# Designing a helical minibinder against an IS110 family transposase

The target is an IS110 family transposase from Gammaproteobacteria, possibly a single domain of it. The binding site lies mainly on lysine-rich β-strands, with neighboring loops and helical residues at its margins.

Target sequence: MMYFTGIDISKNKIDVCWLRDAHKGKKKSKVLKNNADGHQALAKWLLDNIKAKPEQVIVTLEPTGVYHEALMYFLYDHGFKLYLVNSGYAKKYAQAINLTHKTDKSDAFMLANYGCAQQGKIEFWKPEPIEVRELNALLRRLDALEADYKRELNRLDSSEFGLSSERVVMSLKDMIQALEAEIKKLTEDIDDHINRNPELKNNRKLLGSIPGIGSAFYRES

The binder has 63 residues and meets the site with two helices.

Starting binder: MSIEKLIEIVEEYIEDLEMPFVIFIEMAAKSGNVEEIKKLYKETLDHVKEQTEDFIDEVEENA

In silico complex, binder last:
Amino acid sequence: MMYFTGIDISKNKIDVCWLRDAHKGKKKSKVLKNNADGHQALAKWLLDNIKAKPEQVIVTLEPTGVYHEALMYFLYDHGFKLYLVNSGYAKKYAQAINLTHKTDKSDAFMLANYGCAQQGKIEFWKPEPIEVRELNALLRRLDALEADYKRELNRLDSSEFGLSSERVVMSLKDMIQALEAEIKKLTEDIDDHINRNPELKNNRKLLGSIPGIGSAFYRES
Amino acid sequence: MSIEKLIEIVEEYIEDLEMPFVIFIEMAAKSGNVEEIKKLYKETLDHVKEQTEDFIDEVEENA
């Protein structure tokens, strides 16, 4: 048996609604902070009230910039089932079935009802595999180091055309050398990560779609 | 409904009322705009209203 909840997320708060009885319109709601303590409290509140396993609890959310992301990963890791839905479709559904019930009702209540109606019609949201998330973090760091390296190279090149300090030139050269070493180390760490994770190594089409890895990976493979 | 159950329901309600106001205070303290503070307070009252409706429903179910 599945239980339906909706969550309306903003930068600072979480508004959660549990449908206690969808046919009678009975619900229970809670307001929490959108932070780590609030995420813990939300999971506890859901399980204490619903008295079911996390895998029996469907949480329906909509994208809200970046503010929903941390909560979605938290809930997924804790075993909850997630629907990430289009807010426009959820609003149109609510309008089609019950405009009068929606005059004073929260968006969380609307999302909970939409998730209930969509059960079995949409797939549960899953995050990217942890291996892919880690690879993306490493690639973003590599891009930042390469950008810093290019900036220092430009500063060194510019120092050849103006009045320059020997100490400043030495500082630029030392930083360039440190960046080269760190870039090399990080590139090796990326290669090791790919080699330790067979799905990444065996899925070249997936790896080619990751920003920043496609051309580097093909040159080295 | 036992007195112990009623006390439990009332205590939960009082705790649930606190968080909307805590969030209001934190957000209003960052605002320099009276119209923004008025909007935040109205949202806070909407949350309080929702919590009160849930409380009444729970009392009625346990009566």

All structures and binding outcomes here are computational predictions, not measurements. Each trial mutates the template, meaning the best design so far, and is compared with it.

## The lysine-rich strands and flanking loops

Trial 1 is E12S/I23L/M27Q/E58P. Binder Glu12 and Glu58 form salt bridges with target Lys28, Ile23 rests against target Lys13 and Lys33, and Met27 against target Asn12. Predicted binding is greatly reduced, and no reliable pose emerges. Lost charge pairing and a proline within helix 2 are plausible causes.

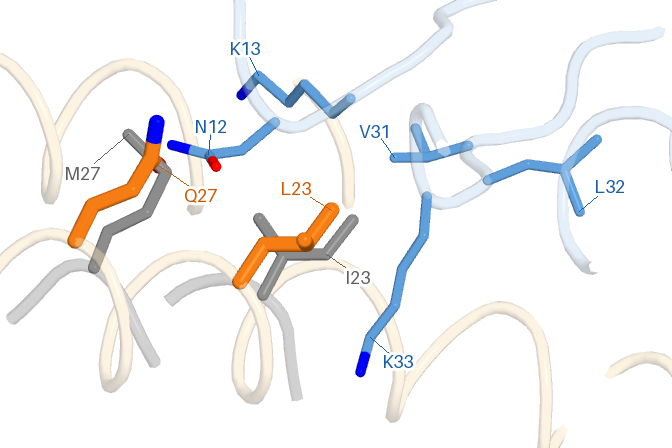
I23L/M27Q near target Asn12, Lys13 and Lys33, with old side chains gray, new ones orange and target residues blue. Dashes in these pictures mark polar contacts in a single prediction; the text follows the consensus of the predictions, so the two can differ.

Trial 2 is E18V/E35K/H47D/D54N. Binder His47 hydrogen-bonds to target Lys13, Asp54 pairs with target Lys27, and neither glutamate makes a lasting contact. The set is predicted to be roughly neutral, so the template stays. Binder Asp47 gains a salt bridge to target Lys13 but sits near target Asp15, while Asn54 loses the Lys27 pairing. Gains and losses may cancel.

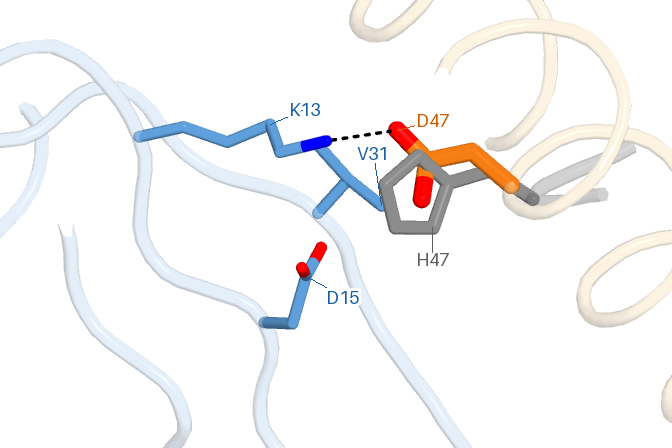
H47D beside target Lys13, Asp15 and Val31.

Trial 3 is E15D/E50R/D54E/D57E. Binder Glu50 and Asp54 both engage target Lys27 and Ser29, whereas Glu15 and Asp57 lack steady partners. The mutations are predicted to improve binding and are carried forward. Binder Asp15 pairs with target Lys30, Arg50 with target Asp15, and the longer Glu54 adds a hydrogen bond to target Ser29. Better charge matching probably helps, though no mutation is isolated.

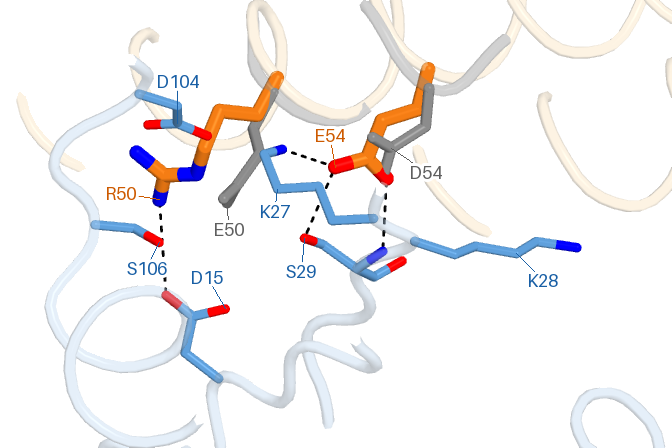
E50R/D54E among target Asp15, Lys27, Ser29 and Asp104.

Trial 4 is E12K/E54D/E58Q/E61K. Together these binder glutamates form salt bridges with target Arg20, Lys26, Lys27 and Lys28. The combination is predicted to be strongly deleterious. The binder cannot be placed with confidence, probably because the new lysines face a positive surface.

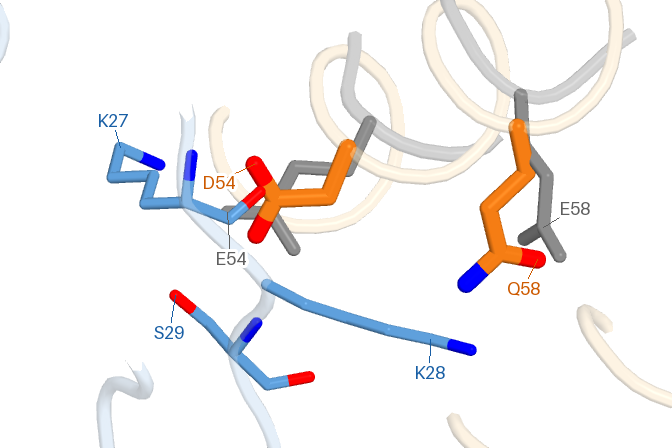
E54D/E58Q laid onto the template's pose, by target Lys27, Lys28 and Ser29.

Trial 5 is E12D/D15E/K30L/R50E. Binder Glu12, Asp15 and Arg50 pair with target Lys28, Lys30 and Asp15, respectively, and binder Lys30 grazes target Asn12. Predicted binding is reduced. Those salt bridges disappear, although binder Glu50 finds target Lys27. Positions 12 and 15 keep their charge yet lose their pairings, suggesting that side-chain length matters.

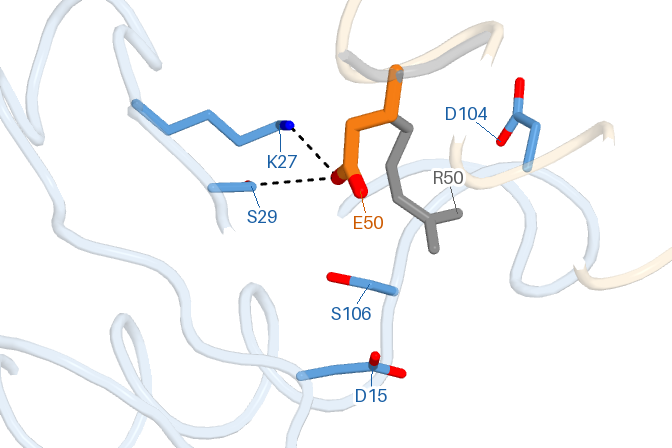
R50E with target Asp15, Lys27 and Ser29.

Trial 6 is E26D/R50G/E54R/E61S. The original residues pair, in order, with target Lys33, Asp15, Lys27, and both Arg20 and Lys26. The set is predicted to impair binding severely, leaving no dependable pose. Binder Arg54 may repel target Lys27, and glycine may loosen helix 2.

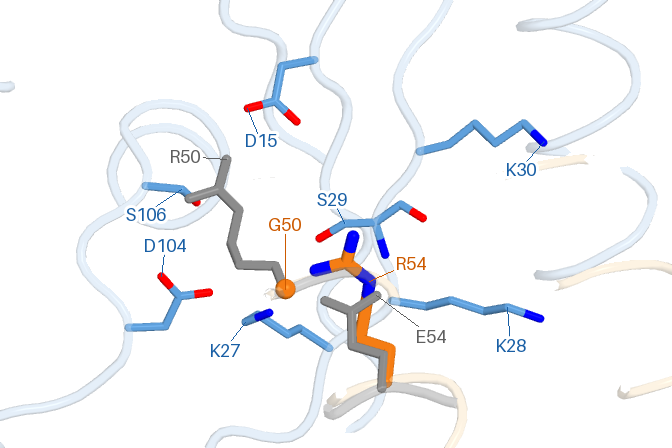
R50G/E54R laid onto the template's pose, near target Asp15, Lys27 and Ser29.

## Around target Lys13, Ser29 and Val31

Trial 7 is V22A/I23V. Binder Val22 brushes target Lys33, and Ile23 lies against target Lys13 and Lys33. This pair is predicted to be deleterious. Binder Val23 keeps only the Lys13 contact and Ala22 has no steady partner, so thinner packing may contribute in this template.

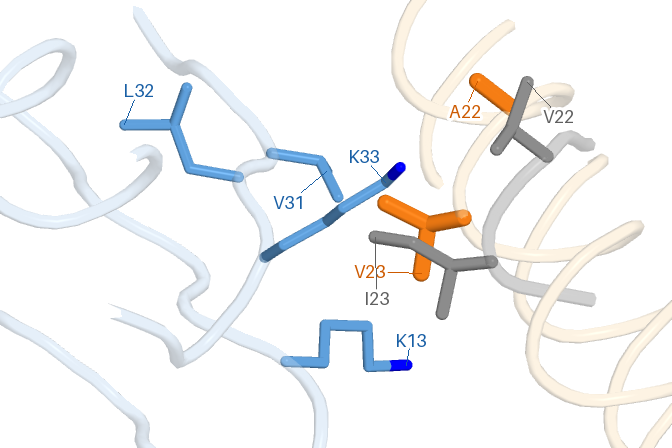
V22A/I23V beside target Lys13 and Lys33.

Trial 8 is D15E/R50W/E54P/E61Q, replacing residues that form salt bridges with target Lys30, Asp15, Lys27, Arg20 and Lys26. Predicted binding is sharply reduced, and the pose becomes uncertain. Proline at binder position 54 probably distorts the helix while removing its hydrogen bonds to target Ser29.

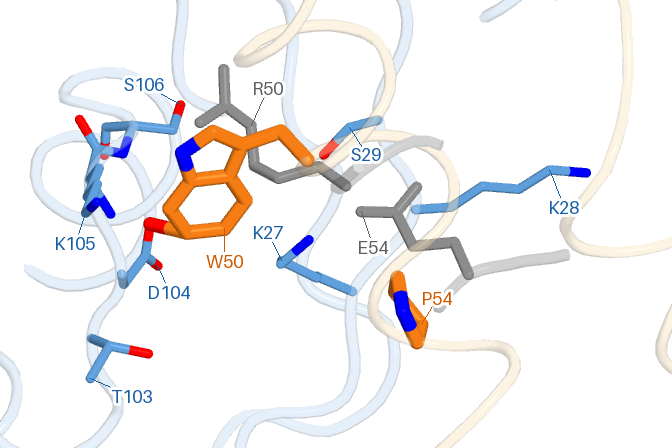
R50W/E54P near target Lys27, Ser29, Asp104 and Ser106.

Trial 9 is I23V/K42R. Binder Ile23 touches target Lys13 and Lys33, while Lys42 has no regular partner. The mutations are predicted to impair binding. Arg42 stays unengaged, and Val23 again loses target Lys33. As in trial 7, the bonds from binder Asp15 to target Lys30 and from binder Gln51 to target Ser29 vanish, hinting that valine shifts this template's fit.

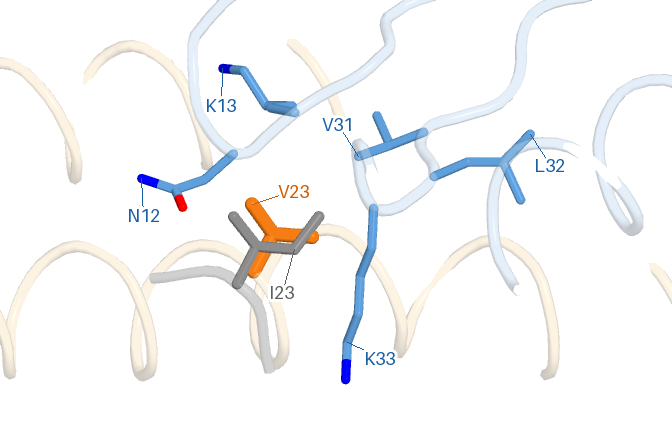
I23V with target Asn12, Lys13 and Lys33.

Trial 10 is H47D/Q51H. Binder His47 hydrogen-bonds to target Lys13 and touches target Asp15 and Val31, while Gln51 bonds to the backbone of target Ser29. The pair is predicted to be beneficial and joins the template. Asp47 forms a salt bridge with target Lys13, despite nearby target Asp15, and His51 settles against Ser29. H47D was part of a neutral set in trial 2, so the gain may depend on His51 or the surrounding sequence.

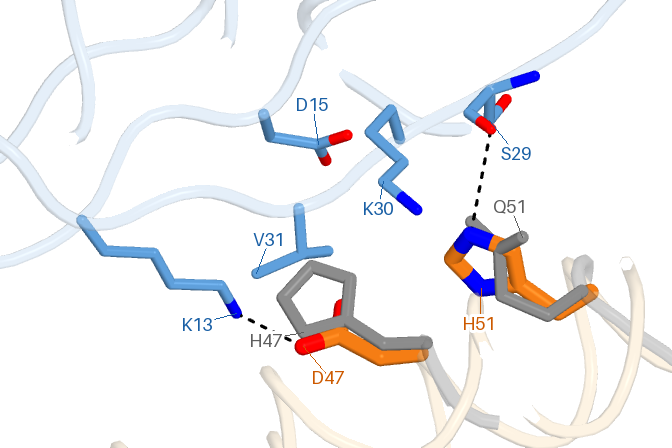
H47D/Q51H facing target Lys13, Asp15, Ser29 and Val31.

Trial 11 is D16P/P20F/E58Y/E61D. Binder Asp16 pairs with target Lys30, Pro20 sits on target Val31, and both glutamates reach target Arg20. A large reduction in binding is predicted, with no trustworthy pose. A new helical proline, a bulky ring at position 20 and fewer acids could each contribute.

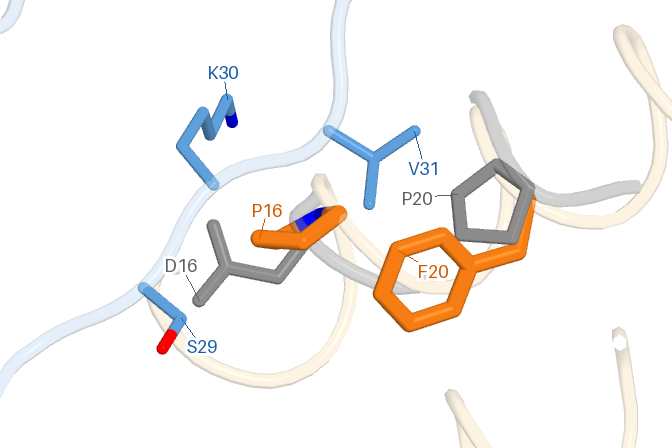
D16P/P20F laid onto the template's pose, by target Ser29, Lys30 and Val31.

Trial 12 is K49M/E54D. Binder Lys49 skims target Asp104, and Glu54 spans target Lys27, Lys28 and Ser29. Predicted binding is reduced. Met49 has no steady contact. Asp54 retains the salt bridge and backbone hydrogen bond but loses the other Ser29 contacts, probably because it is shorter.

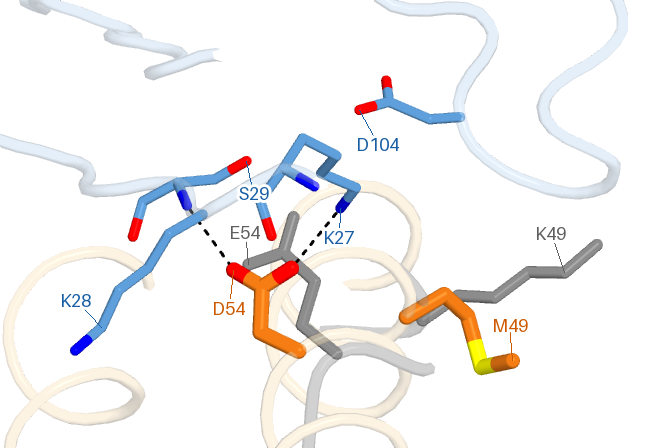
K49M/E54D near target Lys27, Ser29 and Asp104.

## Helix 1 and the target strand from Lys30 to Lys33

Trial 13 is I14V/I23V. Binder Ile14 makes no lasting target contact, and Ile23 leans on target Lys13 and Lys33. Predicted binding is improved, and this becomes the template. Val23 again touches only Lys13, while binder Glu12 gains a hydrogen bond to target Trp45 and Glu58 switches from target Arg20 to Lys28. Contacts at the mutated positions do not explain the contrast with trials 7 and 9; I14V or the intervening H47D/Q51H may be responsible.

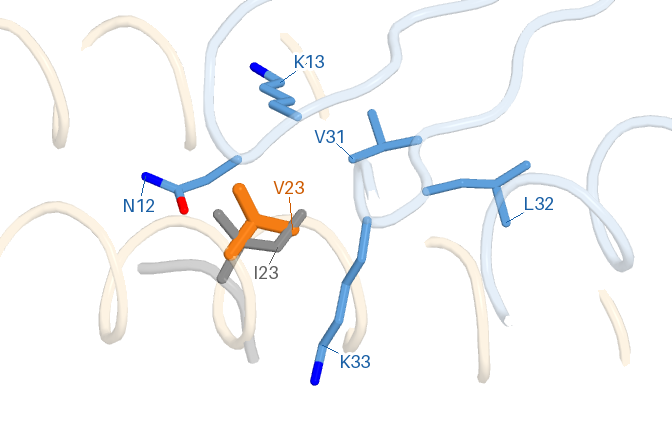
I23V alongside target Lys13, Val31 and Lys33.

Trial 14 is M19E/P20I/K30E/E54N. Binder Met19 covers target Val31 and Lys33, Pro20 also touches Val31, binder Lys30 bonds to target Asn12, and Glu54 pairs with target Lys27. The set is predicted to be highly deleterious. Ile20 and Glu30 keep the same partners, but Glu19 moves to target Leu32 and Asn54 loses the salt bridge. Lost nonpolar packing and charge pairing are likely reasons.

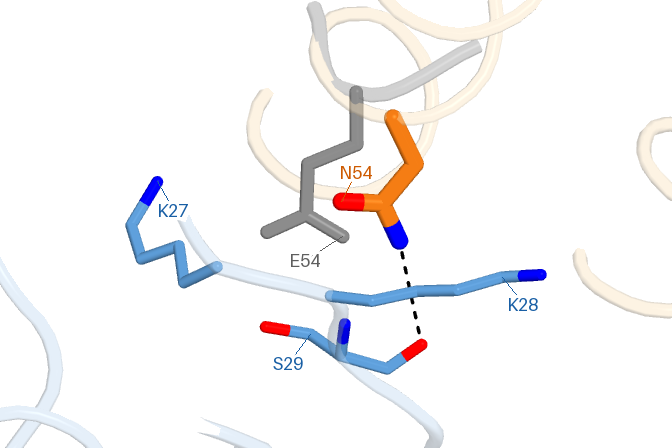
E54N beside target Lys27, Lys28 and Ser29.

Trial 15 is D15Y/M19Q/E26L/K30Q. Binder Asp15 and Glu26 pair with target Lys30 and Lys33, flanking Met19 on target Val31, and binder Lys30 bonds to target Asn12. The mutations are predicted to impair binding greatly. No convincing pose remains, plausibly because helix 1 gives up both acidic and nonpolar contacts.

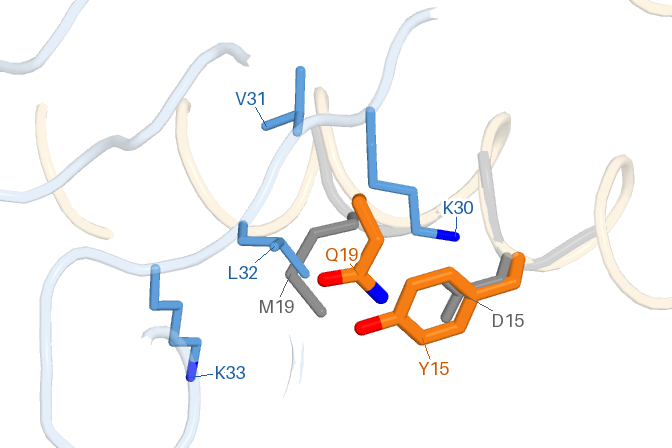
D15Y/M19Q laid onto the template's pose, near target Lys30, Val31 and Lys33.

Trial 16 is M19S/L40K. Binder Met19 lies across target Val31 and Lys33, while Leu40 has no steady target contact. Predicted binding is much reduced. Ser19 only grazes target Lys30 and Val31, suggesting it is too small, although Lys40 might also disturb the binder's fold.

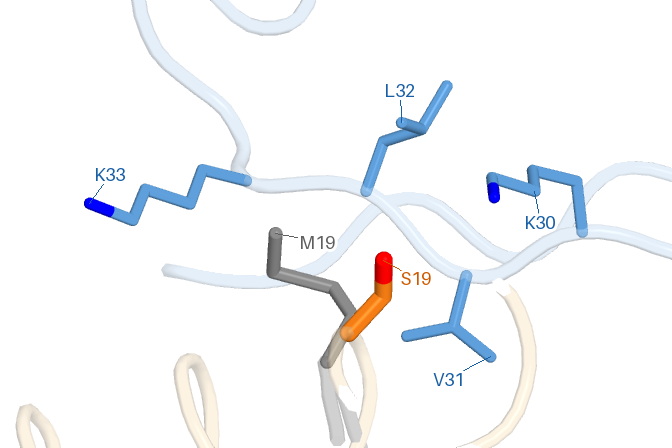
M19S with target Lys30, Val31 and Lys33.

Trial 17 is M19S/E26D. Binder Met19 contacts target Val31 and Lys33, and Glu26 pairs with that same lysine. The pair is predicted to be strongly deleterious. Ser19 hydrogen-bonds to target Lys30, and Asp26 touches Lys33 without a salt bridge. The new bond apparently cannot make up for the lost packing and pairing.

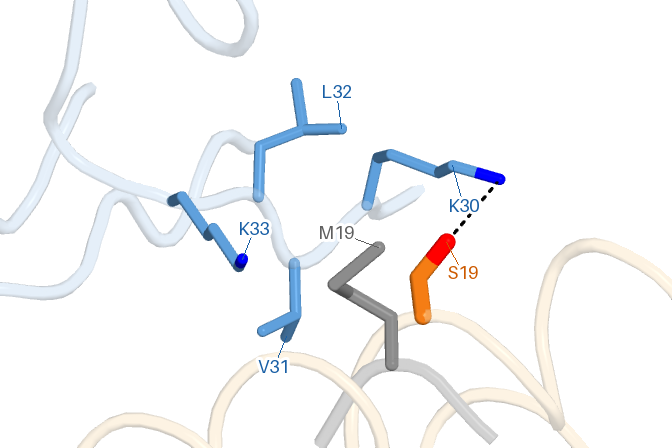
M19S next to target Lys30, Val31, Leu32 and Lys33.

## The whole interface

The best design comes from trial 13 and carries I14V/E15D/I23V/H47D/E50R/Q51H/D54E/D57E. Its predicted binding is greatly improved over the start, and its interface is modelled with confidence.

Final binder: MSIEKLIEIVEEYVDDLEMPFVVFIEMAAKSGNVEEIKKLYKETLDDVKRHTEEFIEEVEENA

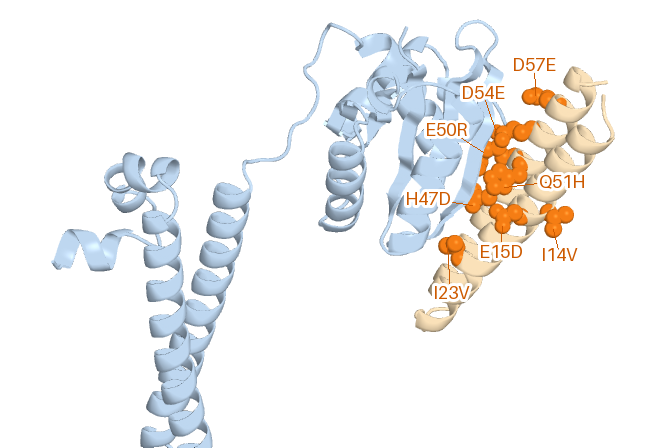
The final complex, with the target pale blue, the binder pale orange and side chains that differ from the start as orange spheres.

The predictions favor a small nonpolar center surrounded by acids. Binder Met19 and Pro20 cover target Val31, joined by His51. Every variant with a polar replacement for Met19 fares far worse, although each carries other mutations too.

On helix 1, the favored acids are Glu12 for target Lys28 and Trp45, Asp15 and Asp16 for target Lys30, and Glu26 for target Lys33. On helix 2, they are Asp47 for target Lys13, Glu54 for target Lys27 and Ser29, Glu58 for target Lys28, and Glu61 for target Arg20 and Lys26. The case is weaker for binder Val23, which appears to depend on context, and for Arg50, which ends up near target Lys27 without its earlier salt bridge.

The predictions favor avoiding new prolines in the helices, positive or neutral replacements for these acids, and the shorter aspartate at binder positions 12, 26 and 54.